A surface that mixes greasy side chains with charges of both signs poses a double problem: a binder must cover the nonpolar part while giving nearby charges suitable partners. This site on the T4 beta protein from Actinomycetes was such a surface, mostly helical, with a leucine and a phenylalanine set among arginines, histidines and acids. All structures and outcomes described here were computed, and none was measured in an experiment.

Target sequence: MAHSALTWVALRAKGGETSAITRMPRDHIHRVQPMMILDQASTAESQLSCAVRSAQHLHCHGRALAVDATDTEPSEFAPQGPLGALIDRLEAESDLFGSLPILPVVRHGATVQMAASIGRLGSETGTGVAVRLRPSAHLAVELARLLAAVRTPPSSTDIVLDLGFVESATTHTTDRVVSSVEAVKTTAEFRSLVLLSGSVPAQLDRRGAWRQDRHEEQLWHAATTQHTDVLFGDYGVVHPAPGQGWRARHVSVKYSCRAGWWYGRRPIPSPDDAESPSVDGPPRARAFRNVCRDLTDDAVFAGPDFSWGDHALSVAADGGAKGLGDSSKPIAFATSHHLAYLAGMGTAA

Starting minibinder, 84 residues: MSLLERLKRRLREELSEEEIKKAFEELKAQGMSKKERKKEVKRIAREEIKEMLRQLKDEEEKQEFRREAFTLLEEAREIMEELP

The binder met the target with two helices. From helix 3, Arg46, Ile49 and Leu53 lay against target Leu96. Helix 4 supplied Arg66, Arg67, Phe70, Glu74 and Arg77. Each mutant was made from the best design so far, called the working design, and compared with it.

## Mutant 1: Q63R/F70A

Q63R/F70A scored far below the starting design. Binder Phe70 had rested among target Thr22, Gln56, His57 and Phe97, whereas Gln63, also on helix 4, only grazed target His59 and Phe97. The mutant could not be placed reliably on the target. Removing the aromatic ring probably left a gap in the interface, although the new charge at position 63 may have contributed.

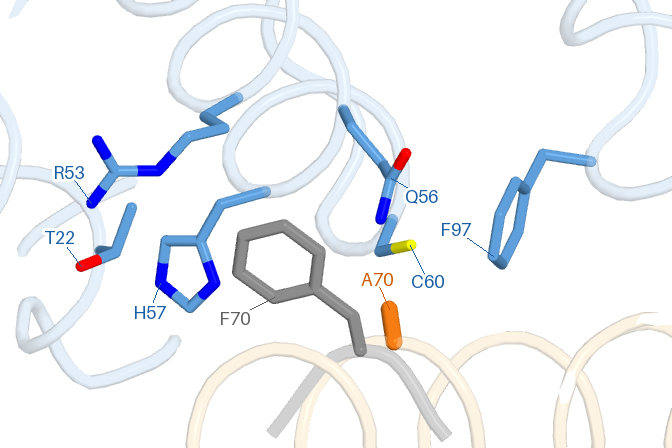
F70A is shown with target Thr22, Gln56, His57 and Phe97, with the old side chain gray, the new one orange and target residues blue. In every panel, a dashed line is a polar contact in that particular model; some don't hold up in repeat predictions, and the text doesn't count them.

## Mutant 2: R46K/R67D

With R46K/R67D, the modelled interaction got much weaker. Binder Arg46 had formed a salt bridge with target Glu93. Binder Arg67, despite lying near the positive target Arg26, had hydrogen-bonded to the backbone of Cys60 and leaned on Cys60 and His61. No dependable complex emerged. An aspartate side chain cannot donate that hydrogen bond, a loss that may have outweighed any relief from repulsion, and the shorter lysine could also have hurt.

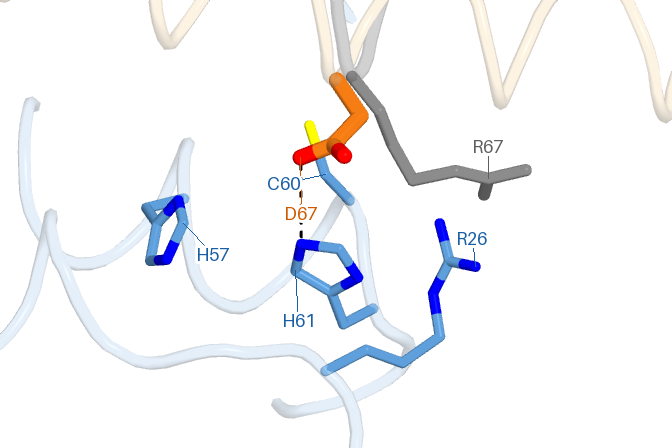
R67D is shown with target Arg26, His57, Cys60 and His61.

## Mutant 3: R66N/F70W

R66N/F70W fell far below the working design, still the starting sequence. Binder Arg66 had hydrogen-bonded to the backbone of target Leu96 while lying against Phe97. The mutant's placement was uncertain, but asparagine may have been too short to do either job, and tryptophan too bulky for the space that binder Phe70 had filled.

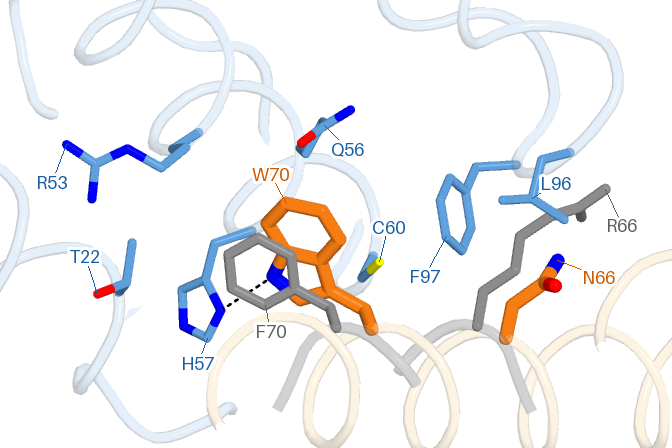
R66N and F70W appear with target Thr22, Gln56, His57, Leu96 and Phe97.

## Mutant 4: R66F/R77Y

The pair R66F/R77Y greatly weakened the modelled interaction and left no trustworthy binding arrangement. Binder Arg77 had lain against target Arg53 despite their like charges. Tyrosine removed that charge pairing, but phenylalanine at position 66 could not hydrogen-bond to the target backbone, which may have masked any benefit.

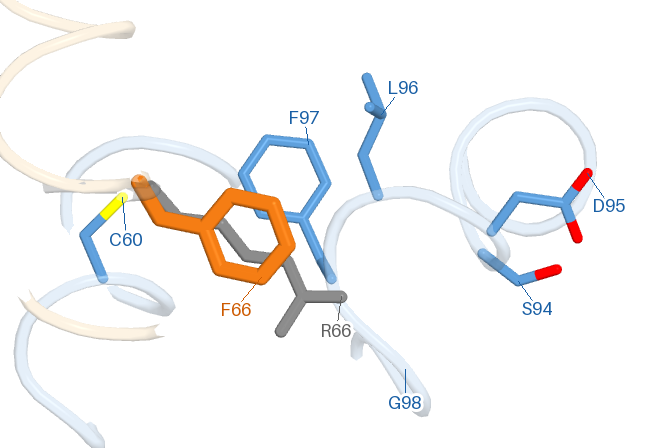
R66F is drawn with target Cys60, Leu96, Phe97 and Gly98.

## Mutant 5: R46Y/E82D

R46Y/E82D scored above the working design, and both changes were carried forward. Binder Tyr46 exchanged the salt bridge to target Glu93 for a hydrogen bond and packed against Glu93 as well as Leu96. Near the end of helix 4, Glu82 had brushed target Gly323, while Asp82 made no lasting contact. Tyrosine therefore seemed the likelier contributor, since a ring tipped with a hydroxyl suits a leucine beside an acid, but neither change was tested alone.

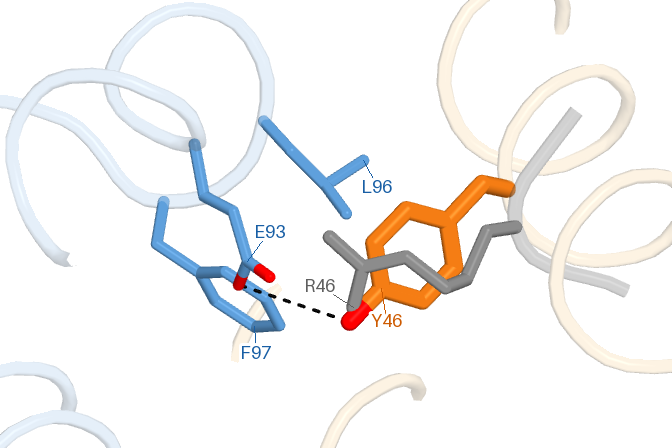
R46Y is shown with target Glu93, Leu96 and Phe97.

## Mutant 6: E75D/E78D

The modelled interaction got much stronger with E75D/E78D, which became the working design. On helix 4, Glu75 had scarcely touched target Arg23, whereas Asp75 formed a salt bridge with it. Asp78 kept the bridge that Glu78 had made to the same arginine, and binder Glu74 gained a hydrogen bond to target Thr22.

Aspartate carries the same charge as glutamate on a chain one methylene shorter. The gain thus plausibly came from geometry, with two less flexible acids positioned to share one arginine.

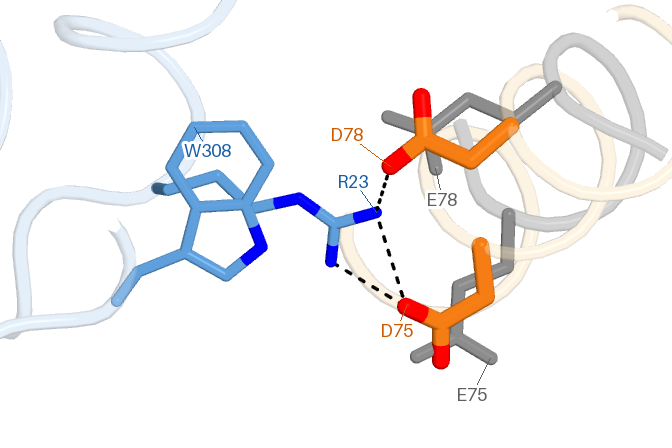
E75D and E78D appear with target Arg23 and Trp308.

## Mutant 7: L73Y/D82E

L73Y/D82E scored far below the new working design. Leu73 on helix 4 had lightly touched target Phe97, and Tyr73 held no steady contact. Binder Asp82 by now skimmed target Lys322 and Gly323; Glu82 did likewise and also grazed Lys329. Binder Tyr46 even gained packing against target Phe97. These small shifts did not explain so large a loss.

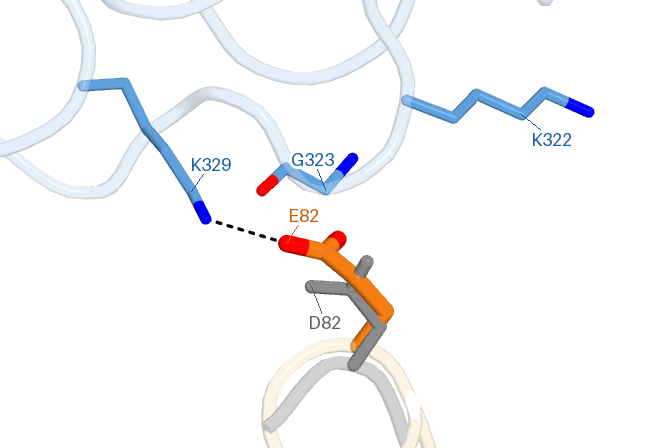
D82E is drawn with target Lys322, Gly323 and Lys329.

## Mutant 8: K50R/D75E

K50R/D75E made the modelled interaction weaker. On helix 3, Arg50 preserved the packing and salt bridge that Lys50 had made with target Asp95, and both it and binder Arg66 gained packing against target Leu96. Restoring Glu75, however, reduced a salt bridge with target Arg23 to a glancing touch. That loss probably outweighed the extra packing, in keeping with mutant 6.

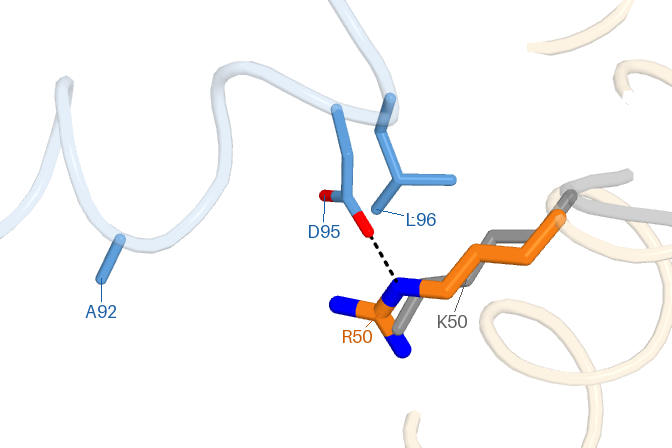
K50R is shown with target Ala92, Asp95 and Leu96.

## Mutant 9: R66W/D82W

The mutant R66W/D82W scored far below the working design and found no convincing position on the target. Binder Asp82 had been peripheral, so the likelier cause was the loss of Arg66. A rigid indole would struggle to reproduce arginine's reach to the backbone of target Leu96.

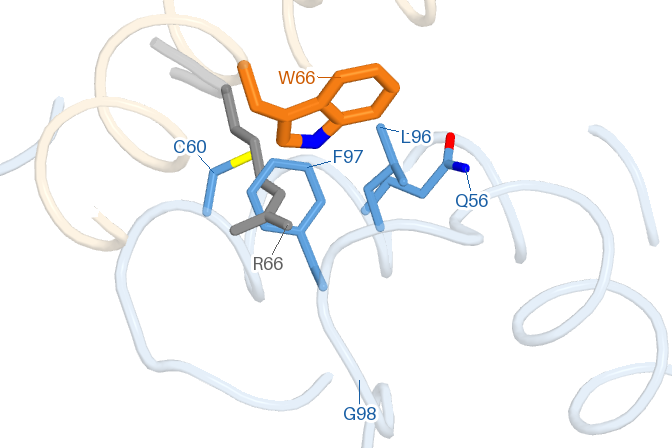
R66W appears with target Gln56, Cys60, Leu96 and Phe97.

## Mutant 10: R66L/E74Q

After R66L/E74Q, the modelled interaction was much weaker, and the complex was too uncertain to interpret. Leucine offered packing but no side-chain hydrogen bond to target Leu96. Glutamine could in principle keep binder Glu74's hydrogen bond to target Thr22, but not its salt bridge to Arg53. Either loss could have been responsible.

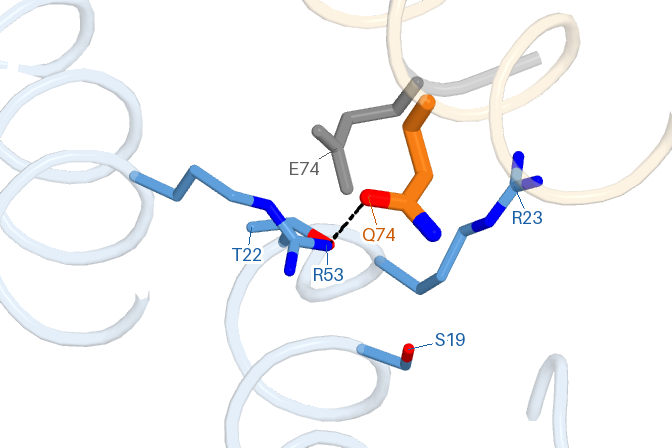
E74Q is drawn with target Ser19, Thr22, Arg23 and Arg53.

## Mutant 11: E64D/E74G

E64D/E74G landed far below the working design, without a reliable docked structure. Glu64 on helix 4 had no regular partner on the target, which pointed toward position 74. Glycine there removed the side chain that met target Thr22 and Arg53, and may also have loosened the helix.

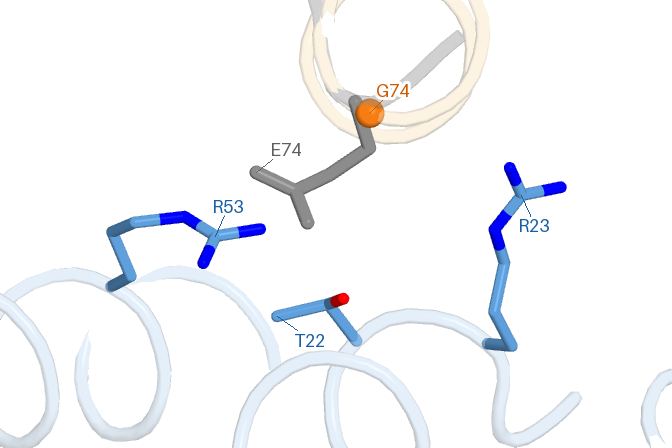
E74G is shown with target Thr22, Arg23 and Arg53.

## Mutant 12: R66F/R77L

R66F/R77L sharply weakened the modelled interaction, leaving the binder's position unresolved. As in mutant 4, removing the positive charge beside target Arg53 did not rescue a binder carrying Phe66. The missing hydrogen bond to target Leu96 was again a plausible cause.

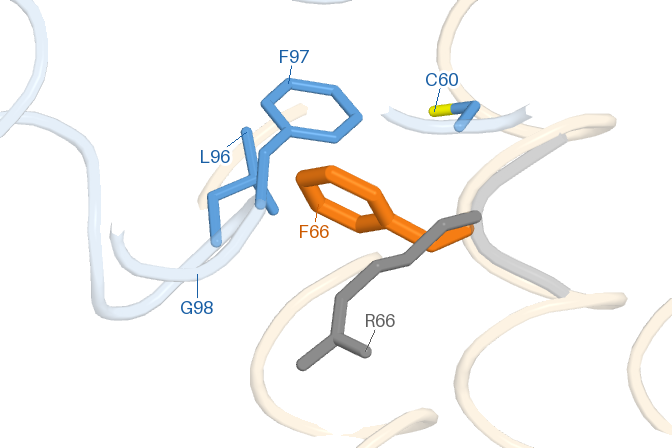
R66F, laid onto the earlier design's pose, appears with target Cys60, Leu96, Phe97 and Gly98.

## Mutant 13: L73P/E74D

L73P/E74D scored far below the working design, and no credible complex was obtained. Binder Leu73 had made little contact, but proline lacks a backbone amide hydrogen and probably disrupted helix 4. Asp74 may also have been too short to reach target Thr22 and Arg53.

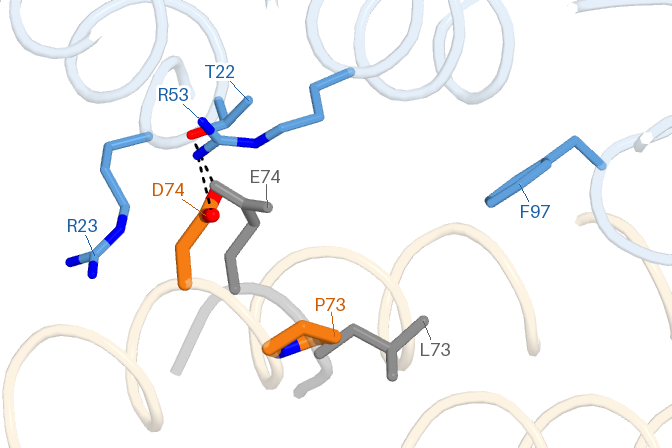
L73P and E74D are drawn with target Thr22, Arg23, Arg53 and Phe97.

## Mutant 14: E74L/R77E

With E74L/R77E, the modelled interaction became far weaker. Binder Leu74 still lay against target Thr22 but lost the hydrogen bond to it and the salt bridge to Arg53. Binder Glu77, although opposite in charge to Arg53, hardly touched it. On helix 3, Tyr46 lost its hydrogen bond to target Glu93, and Lys50 its bridge to target Asp95. An acid one turn along the helix apparently could not substitute for Glu74.

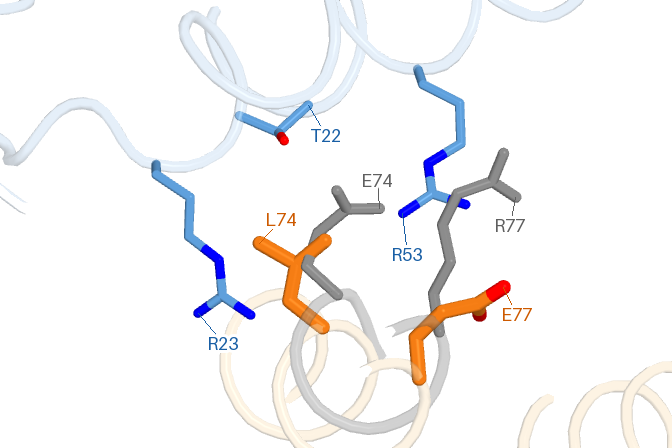
E74L and R77E are shown with target Thr22, Arg23 and Arg53.

## What the predictions favored

The best design was mutant 6, which carried R46Y/E75D/E78D/E82D, scored far above the start and had a confidently predicted interface.

Final sequence: MSLLERLKRRLREELSEEEIKKAFEELKAQGMSKKERKKEVKRIAYEEIKEMLRQLKDEEEKQEFRREAFTLLEDARDIMEDLP

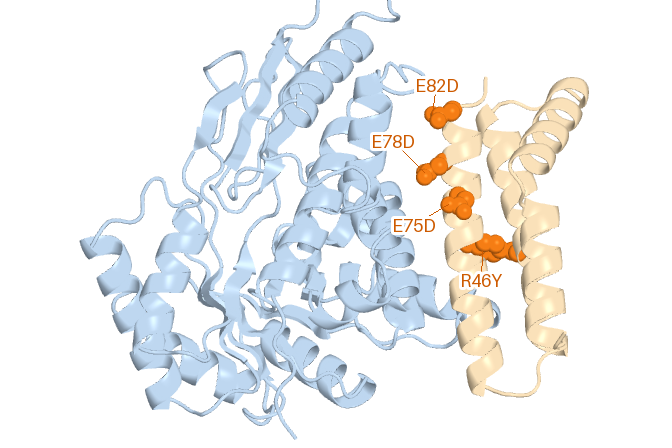
The whole final complex is shown with the target pale blue, the binder pale orange and side chains that differ from the start as orange spheres.

On binder helix 3, the predictions favored Tyr46 spanning target Glu93 and Leu96, nonpolar Ile49 and Leu53 against Leu96, and a positive side chain at position 50 for target Asp95. On helix 4, they favored Phe70 for central packing, with the long donors Arg66 and Arg67 reaching the target backbone at Leu96 and Cys60. Acids of particular lengths completed the interface: glutamate at 74 for target Thr22 and Arg53, and aspartates at 75 and 78 for target Arg23.

Because changes came in pairs, these individual preferences remained inferences. The predictions argued most consistently against replacing binder Arg66 or Glu74, and also disfavored mutants that resized Phe70, put tyrosine or proline at 73, or removed Arg67 or Arg77, even though both lay near target arginines.